Editing an antibody Fv against a gammaproteobacterial STAS domain-containing protein

Target, the STAS domain-containing protein: MVVDIYNIRLPNRFDFSHHKIFNQEIESLFKQSNVKEIHLDFSQVNYLDSSALGMLVLLSKKNEKLFGAKLSIKGAHGSAFEILEIAQMGRLYAFI

Starting Fv: VH: QVQLVQSGAEVKKPGASVKVSCKASGYTFTDSLIHWVRQAPGQRLEWMGWIILGDGDTRYSQKFQDRVTITRDTSTTTAYMELSSLRSEDTAVYYCALGFPFKDINPSMIWGQGTMVTVSS VL: DIVMTQSPDSLAVSLGERATINCKSSQSLLNEEYELNLLAWYQQKPGQPPNLLIYWASYLASGVPDRFSGSGSGTDFTLTISSLQAEDVAVYYCHQSYSSPPTFGGGTKVEIK

The site is mostly helical. One stretch runs from Ser50 through Leu53, Gly54, Val57 and Leu58 to Lys61 and Lys65. Another presents Ile83, Ile86 and Ala87, the loop residue Gln88, and then Met89, Arg91 and Leu92. Target residues carry no prefix, while H: and L: mark the antibody's heavy and light chains, each numbered sequentially.

All structures and binding outcomes here are computer predictions, not measurements. Each design is built on and compared with the best so far, the incumbent.

1. Lysine goes in place of H:Pro101, a CDR-H3 residue that just grazes Ser50. In this model, the edit appears to leave the antibody better at binding, and it is kept. The lysine makes hardly any contact either, but the backbone of neighboring H:Phe102 gains a hydrogen bond to Ser50. Removing the proline ring may let the loop settle more favorably.

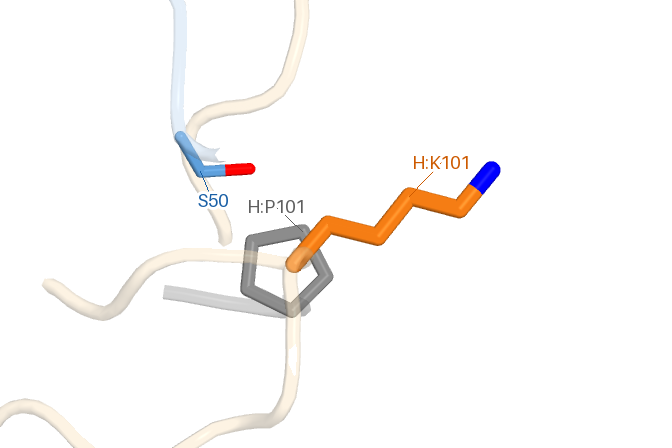
Lysine (orange) in place of H:Pro101 (gray), with the target's Ser50 in blue. Only one of the repeated predictions is pictured each time, with dashes for its possible hydrogen bonds; the description keeps to bonds found in a majority of the models.

2. Valine goes in place of L:Tyr34, whose ring lies across Gly54, Val57 and Leu58. If I had to sum up the prediction, it would be much worse. Valine reaches only Leu58, and the backbone hydrogen bond from L:Glu35 to Lys61 disappears amid shifts in the heavy-chain contacts. A short, branched side chain probably cannot cover the flat helix surface around the glycine.

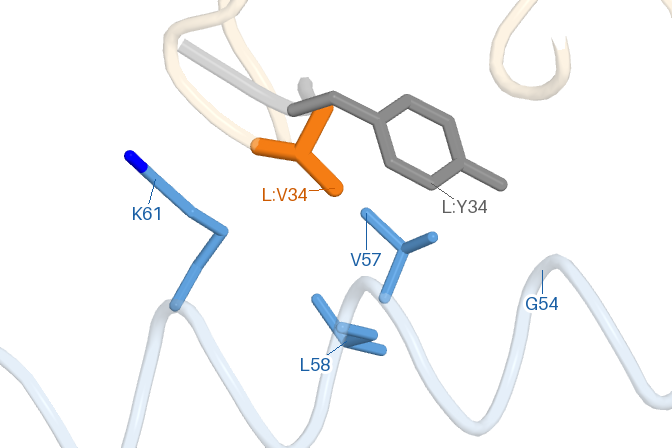
Valine in place of L:Tyr34, with Gly54, Val57, Leu58 and Lys61.

3. Isoleucine goes in place of H:Asp31, which hydrogen-bonds to the side chain and backbone of Ser50 while sitting near the like charge of Asp49. Predicted affinity for the target: worsened. Isoleucine contacts Ile83 instead, and H:Phe29 leaves Leu48, Asp49 and Ser50. The hydrogen bonds seem to be worth more than any relief from charge repulsion.

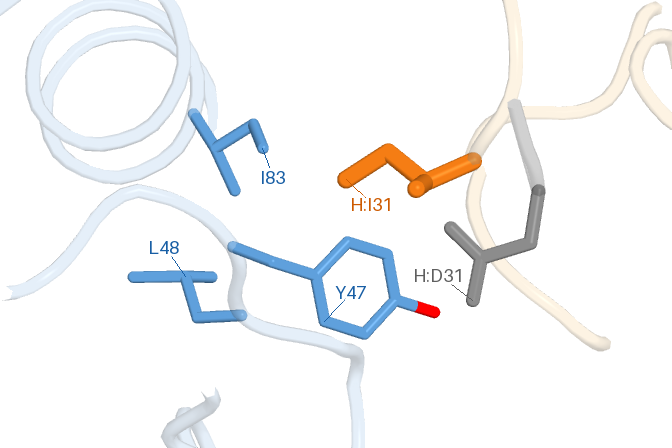
Isoleucine in place of H:Asp31, with Tyr47, Leu48 and Ile83, the old binder overlaid on the new pose.

4. Asparagine goes in place of L:Ser62, whose backbone hydrogen-bonds to Gln88. This variant is expected to bind on par with the incumbent, which stays. The bond persists and asparagine adds some contact with Gln88, to no evident benefit. A main-chain interaction presumably depends little on the side chain.

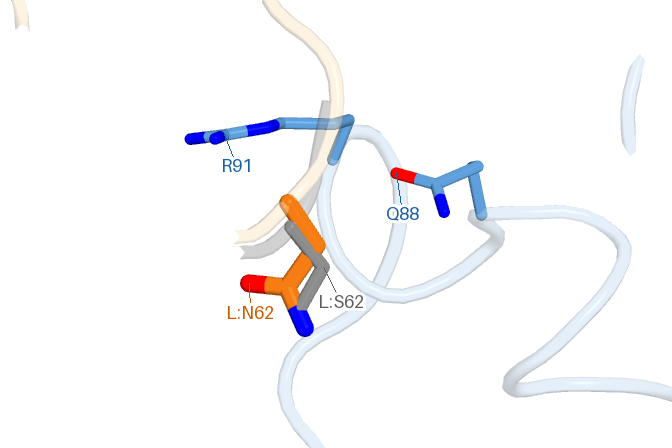
Asparagine in place of L:Ser62, with Gln88 and Arg91.

5. Proline goes in place of H:Ile105, which rests against Val57 from CDR-H3. Under this edit, modelled binding is far worse. Proline touches Gly54 and Val57, and nearby residues pick up contacts, but H:Phe102 loses its hold on Ser50 and Ser51, hydrogen bond included. The constrained backbone likely reshapes the loop at that residue's expense.

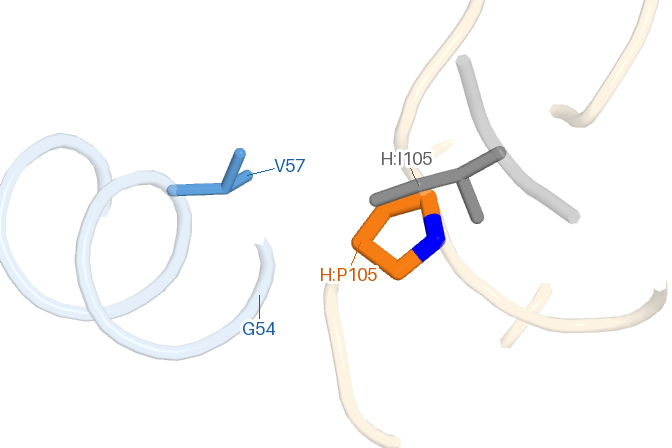
Proline in place of H:Ile105, with Gly54 and Val57.

6. This design puts aspartate in place of H:Phe29 and glycine in place of L:Tyr59. The phenylalanine contacts Leu48, Asp49, Ser50 and Ile83, and the tyrosine meets Leu92. Relative to the incumbent, the pair makes a far poorer predicted binder. No reliable pose emerges, so there are no new contacts to read. Losing both rings and bringing another carboxylate near Asp49 are plausible costs, but I cannot separate them.

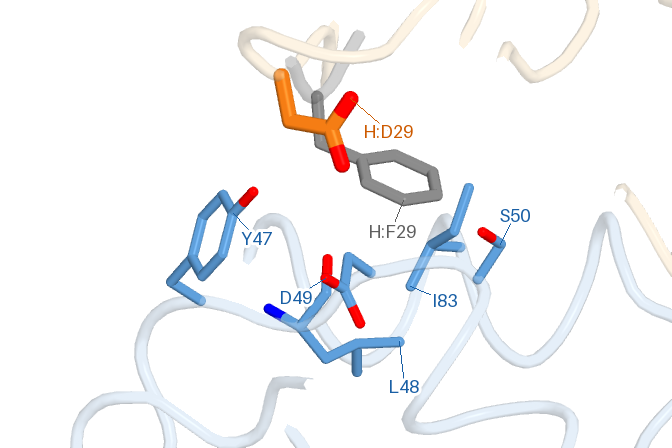
Aspartate in place of H:Phe29, with Tyr47, Leu48, Asp49, Ser50 and Ile83.

7. Tyrosine goes in place of the same H:Phe29, together with glutamate in place of L:Trp56, which spans Val57 and Leu92. In this model, the edits appear to leave the antibody far worse at binding. Again the pose is too uncertain to interpret. I suspect the charge introduced at a hydrophobic patch, though the added hydroxyl could also contribute.

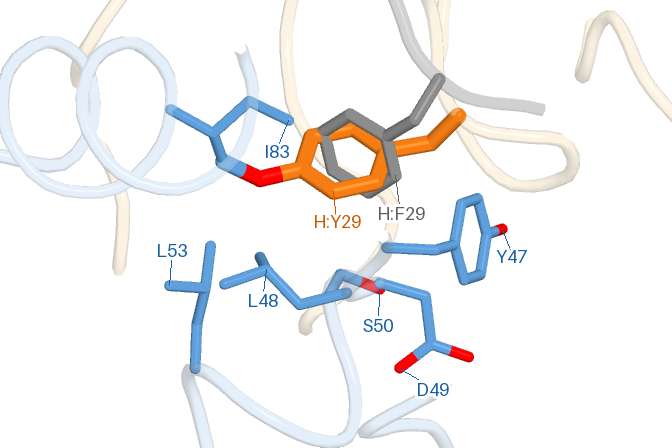
Tyrosine in place of H:Phe29, with Tyr47 through Ser50, Leu53 and Ile83.

8. Phenylalanine goes in place of H:Lys103, a CDR-H3 residue with no lasting target contact. In a word, the prediction is better, and this becomes the incumbent. The ring settles among Ser50, Leu53, Gly54, Val57, Ala87 and Met89, bridging both stretches of the site. Filling that largely nonpolar hollow apparently outweighs the contacts lost between H:Phe29 and Leu48 and between H:Ile105 and Val57.

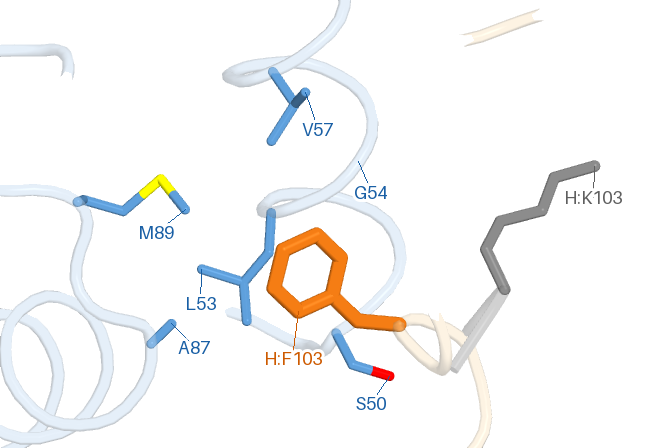
Phenylalanine in place of H:Lys103, with Ser50, Leu53, Gly54, Val57, Ala87 and Met89, the old binder overlaid on the new pose.

9. Serine goes in place of H:Ile52, which makes no regular contact from CDR-H2, and phenylalanine in place of H:Met109, which leans on Gln88. Computed affinity: maintained, and neither edit is carried forward. Serine stays off the target and phenylalanine takes over the Gln88 contact, so the interface probably changes little.

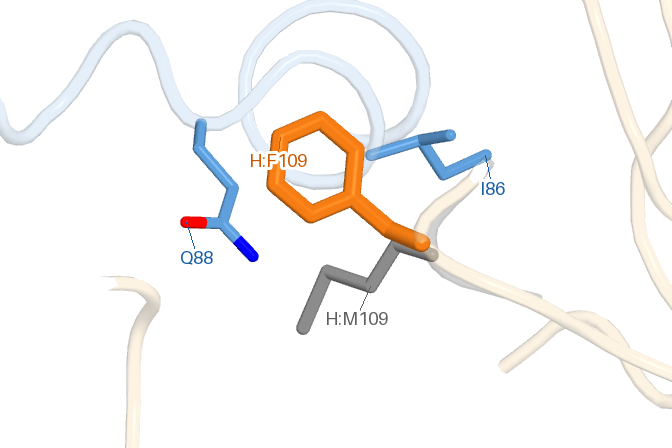
Phenylalanine in place of H:Met109, with Ile86 and Gln88.

10. Isoleucine goes in place of L:Trp56, the CDR-L2 ring against Val57 and Leu92. The variant is predicted to bind much more weakly than the incumbent. Isoleucine finds no stable contact, L:Tyr34 slips off Val57, and H:Asp31 fits less closely against Ser50. Hydrophobicity alone seems insufficient without the indole's reach.

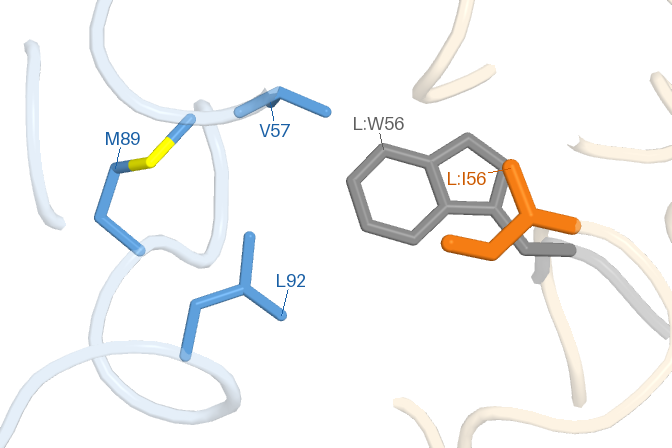
Isoleucine in place of L:Trp56, with Val57, Met89 and Leu92.

11. Threonine goes in place of L:Ala61, which only brushes Gln88 and Arg91. With this edit, predicted binding is essentially unaffected, and the incumbent stands. Threonine remains just as peripheral, so its extra methyl and hydroxyl presumably find little to do.

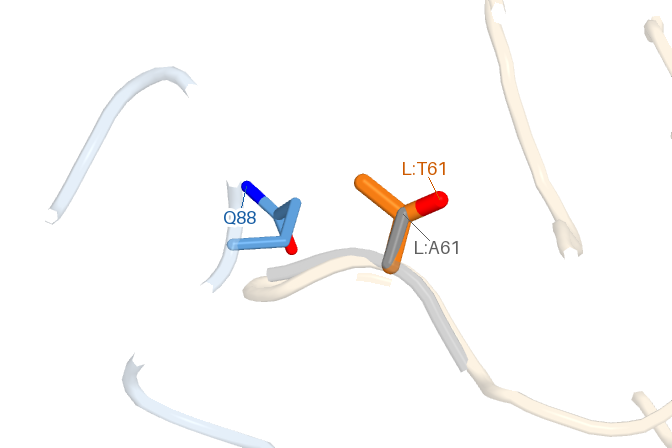
Threonine in place of L:Ala61, with Gln88.

12. Leucine goes in place of H:Ile110, which sits against Ile86. Relative to the incumbent, this gives a roughly equivalent binder in the model, and it is not adopted. Leucine has no persistent target contact, which suggests that this particular touch on Ile86 contributes little.

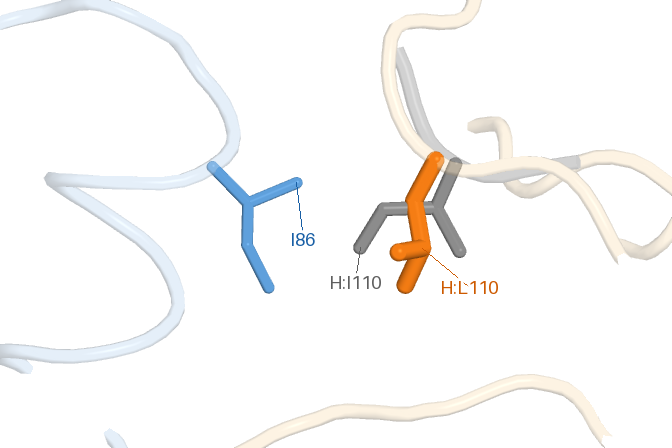
Leucine in place of H:Ile110, with Ile86.

13. Asparagine goes in place of H:Phe100, which nestles among Ser50, Leu53, Ile86 and Ala87. In this model, the antibody comes out far worse at binding. Asparagine retains only Ser50, and H:Asp31 loses its close fit against that serine. A small polar amide is probably a poor substitute for a ring covering aliphatic side chains.

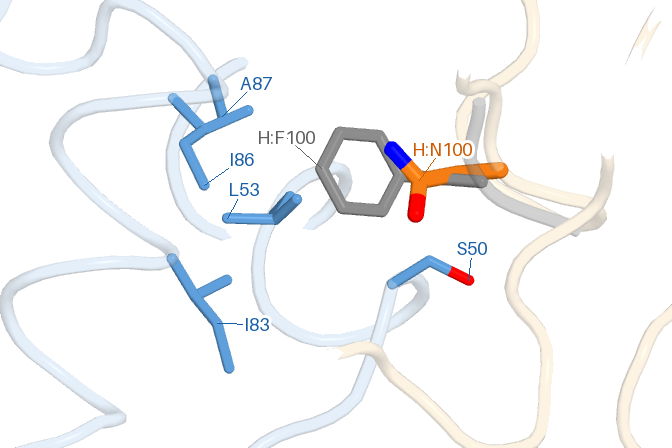
Asparagine in place of H:Phe100, with Ser50, Leu53, Ile83, Ile86 and Ala87.

14. Serine again goes in place of the noncontacting H:Ile52, now with phenylalanine in place of L:Tyr55. This framework tyrosine lies against Gln88 and Arg91 and hydrogen-bonds to the Gln88 backbone. My word for the prediction is better, and both edits enter the incumbent. The ring keeps its contacts without the hydrogen bond. Elsewhere H:Phe100 gains Ile83, while H:Phe29 leaves Ser50 and H:Met109 leaves Gln88. These shifts do not clearly explain the gain, and neither edit is isolated, so the credit goes to the pair.

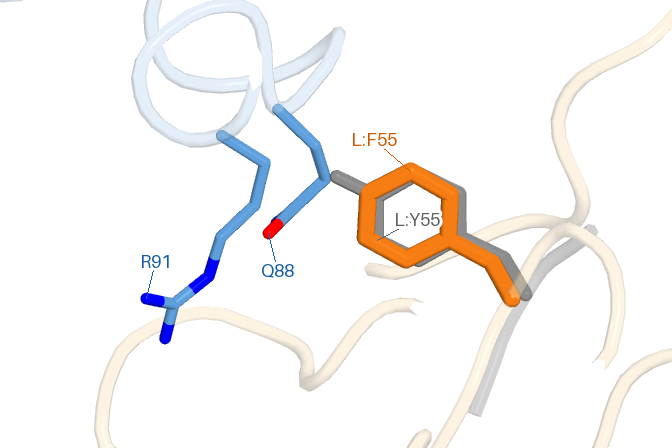
Phenylalanine in place of L:Tyr55, with Gln88 and Arg91.

15. Alanine goes in place of H:Asp31, the hydrogen-bond partner of Ser50, and isoleucine in place of L:Tyr34, which covers Gly54, Val57 and Leu58. Predicted affinity: sharply worsened. Alanine loses touch with the target, isoleucine holds only Leu58, and L:Glu35 loses its bond to Lys61. CDR-H3 also trades some contacts. The losses echo the earlier single edits at these positions, so both changes may contribute.

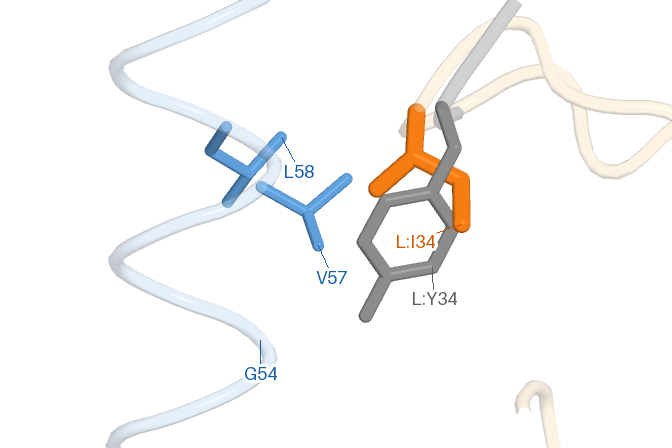
Isoleucine in place of L:Tyr34, with Gly54, Val57 and Leu58.

16. Valine goes in place of H:Phe103, in the hollow lined by Leu53, Val57, Ala87 and Met89. This variant is expected to show far weaker binding than the incumbent. Valine makes no sustained contact, H:Leu98 comes off Ile86 and H:Phe100 off Ser50, though H:Ser108 gains a hydrogen bond to the Ile86 backbone. With lysine charged and valine short, the hollow seems to need both bulk and nonpolar character.

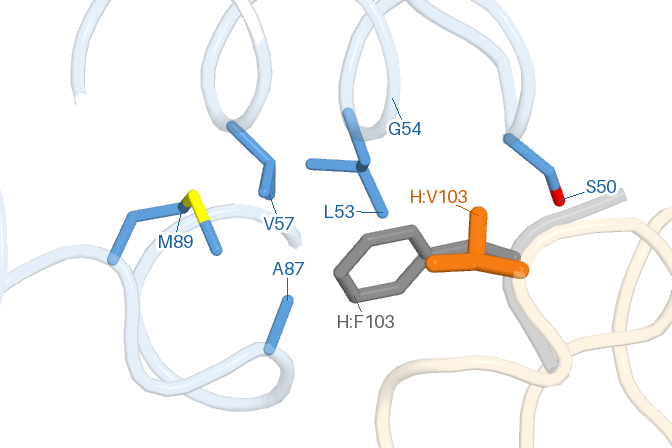
Valine in place of H:Phe103, with Ser50, Leu53, Gly54, Val57, Ala87 and Met89.

17. Histidine goes in place of L:Ser62, whose main chain bonds to Gln88. Under this edit, computed binding is about the same, and serine stays. Histidine preserves the bond just as asparagine does, again suggesting that the backbone does the work here.

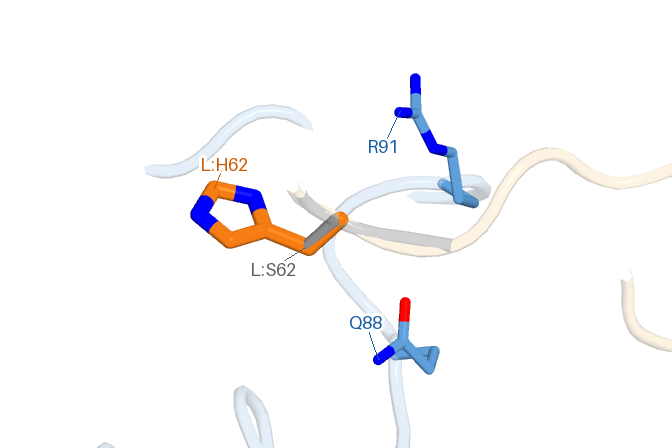
Histidine in place of L:Ser62, with Gln88 and Arg91.

18. Tyrosine goes in place of L:Trp56, which still contacts Val57 and Leu92. Relative to the incumbent, the edit makes a poorer predicted binder. Tyrosine merely skims Val57 and lets go of Leu92. The penalty is milder than with isoleucine, albeit against a different incumbent, so a smaller aromatic may partly stand in for the indole.

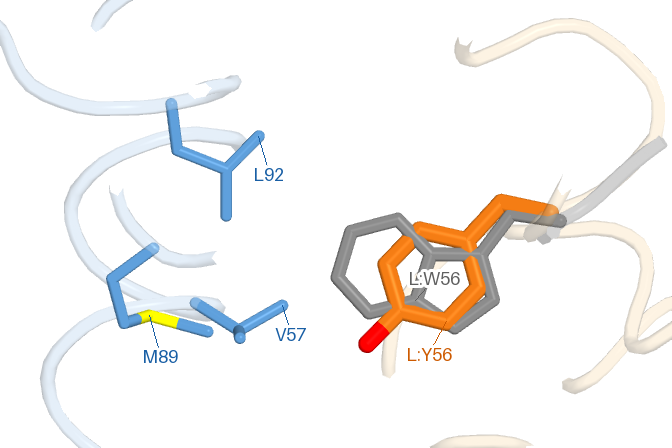
Tyrosine in place of L:Trp56, with Val57, Met89 and Leu92.

The best overall is design 14, which carries H:Ser52, H:Lys101, H:Phe103 and L:Phe55. It is predicted to bind far better than the starting Fv, and its interface is modelled with confidence.

Final Fv: VH: QVQLVQSGAEVKKPGASVKVSCKASGYTFTDSLIHWVRQAPGQRLEWMGWISLGDGDTRYSQKFQDRVTITRDTSTTTAYMELSSLRSEDTAVYYCALGFKFFDINPSMIWGQGTMVTVSS VL: DIVMTQSPDSLAVSLGERATINCKSSQSLLNEEYELNLLAWYQQKPGQPPNLLIFWASYLASGVPDRFSGSGSGTDFTLTISSLQAEDVAVYYCHQSYSSPPTFGGGTKVEIK

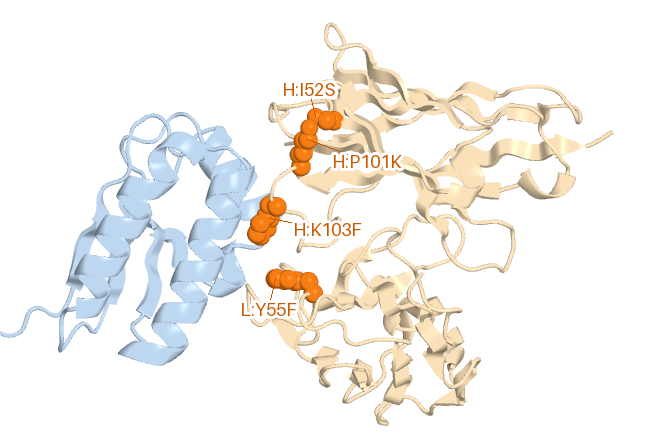
The final complex, with the target pale blue, the antibody pale orange and the side chains that differ from the start as orange spheres.

The predictions favor broad aromatic side chains over this target's nonpolar helical face. H:Phe100 and H:Phe103 bridge the center around Leu53 and Ala87, L:Tyr34 covers Gly54, Val57 and Leu58, and L:Trp56 reaches from Val57 to Leu92. At Ser50 they favor hydrogen bonds, from H:Asp31 despite nearby Asp49, and from the H:Phe102 backbone, whose bond appears with lysine in place of H:Pro101.

The rim near Gln88 looks more forgiving. L:Ala61, L:Ser62 and H:Ile110 tolerate the edits tried without gaining from them, and a ring lacking the hydroxyl serves well at L:Phe55, at least alongside H:Ser52. The predictions argue against shrinking the central aromatics or making them polar, trading H:Asp31 for a nonpolar residue, and having proline at H:101 or H:105.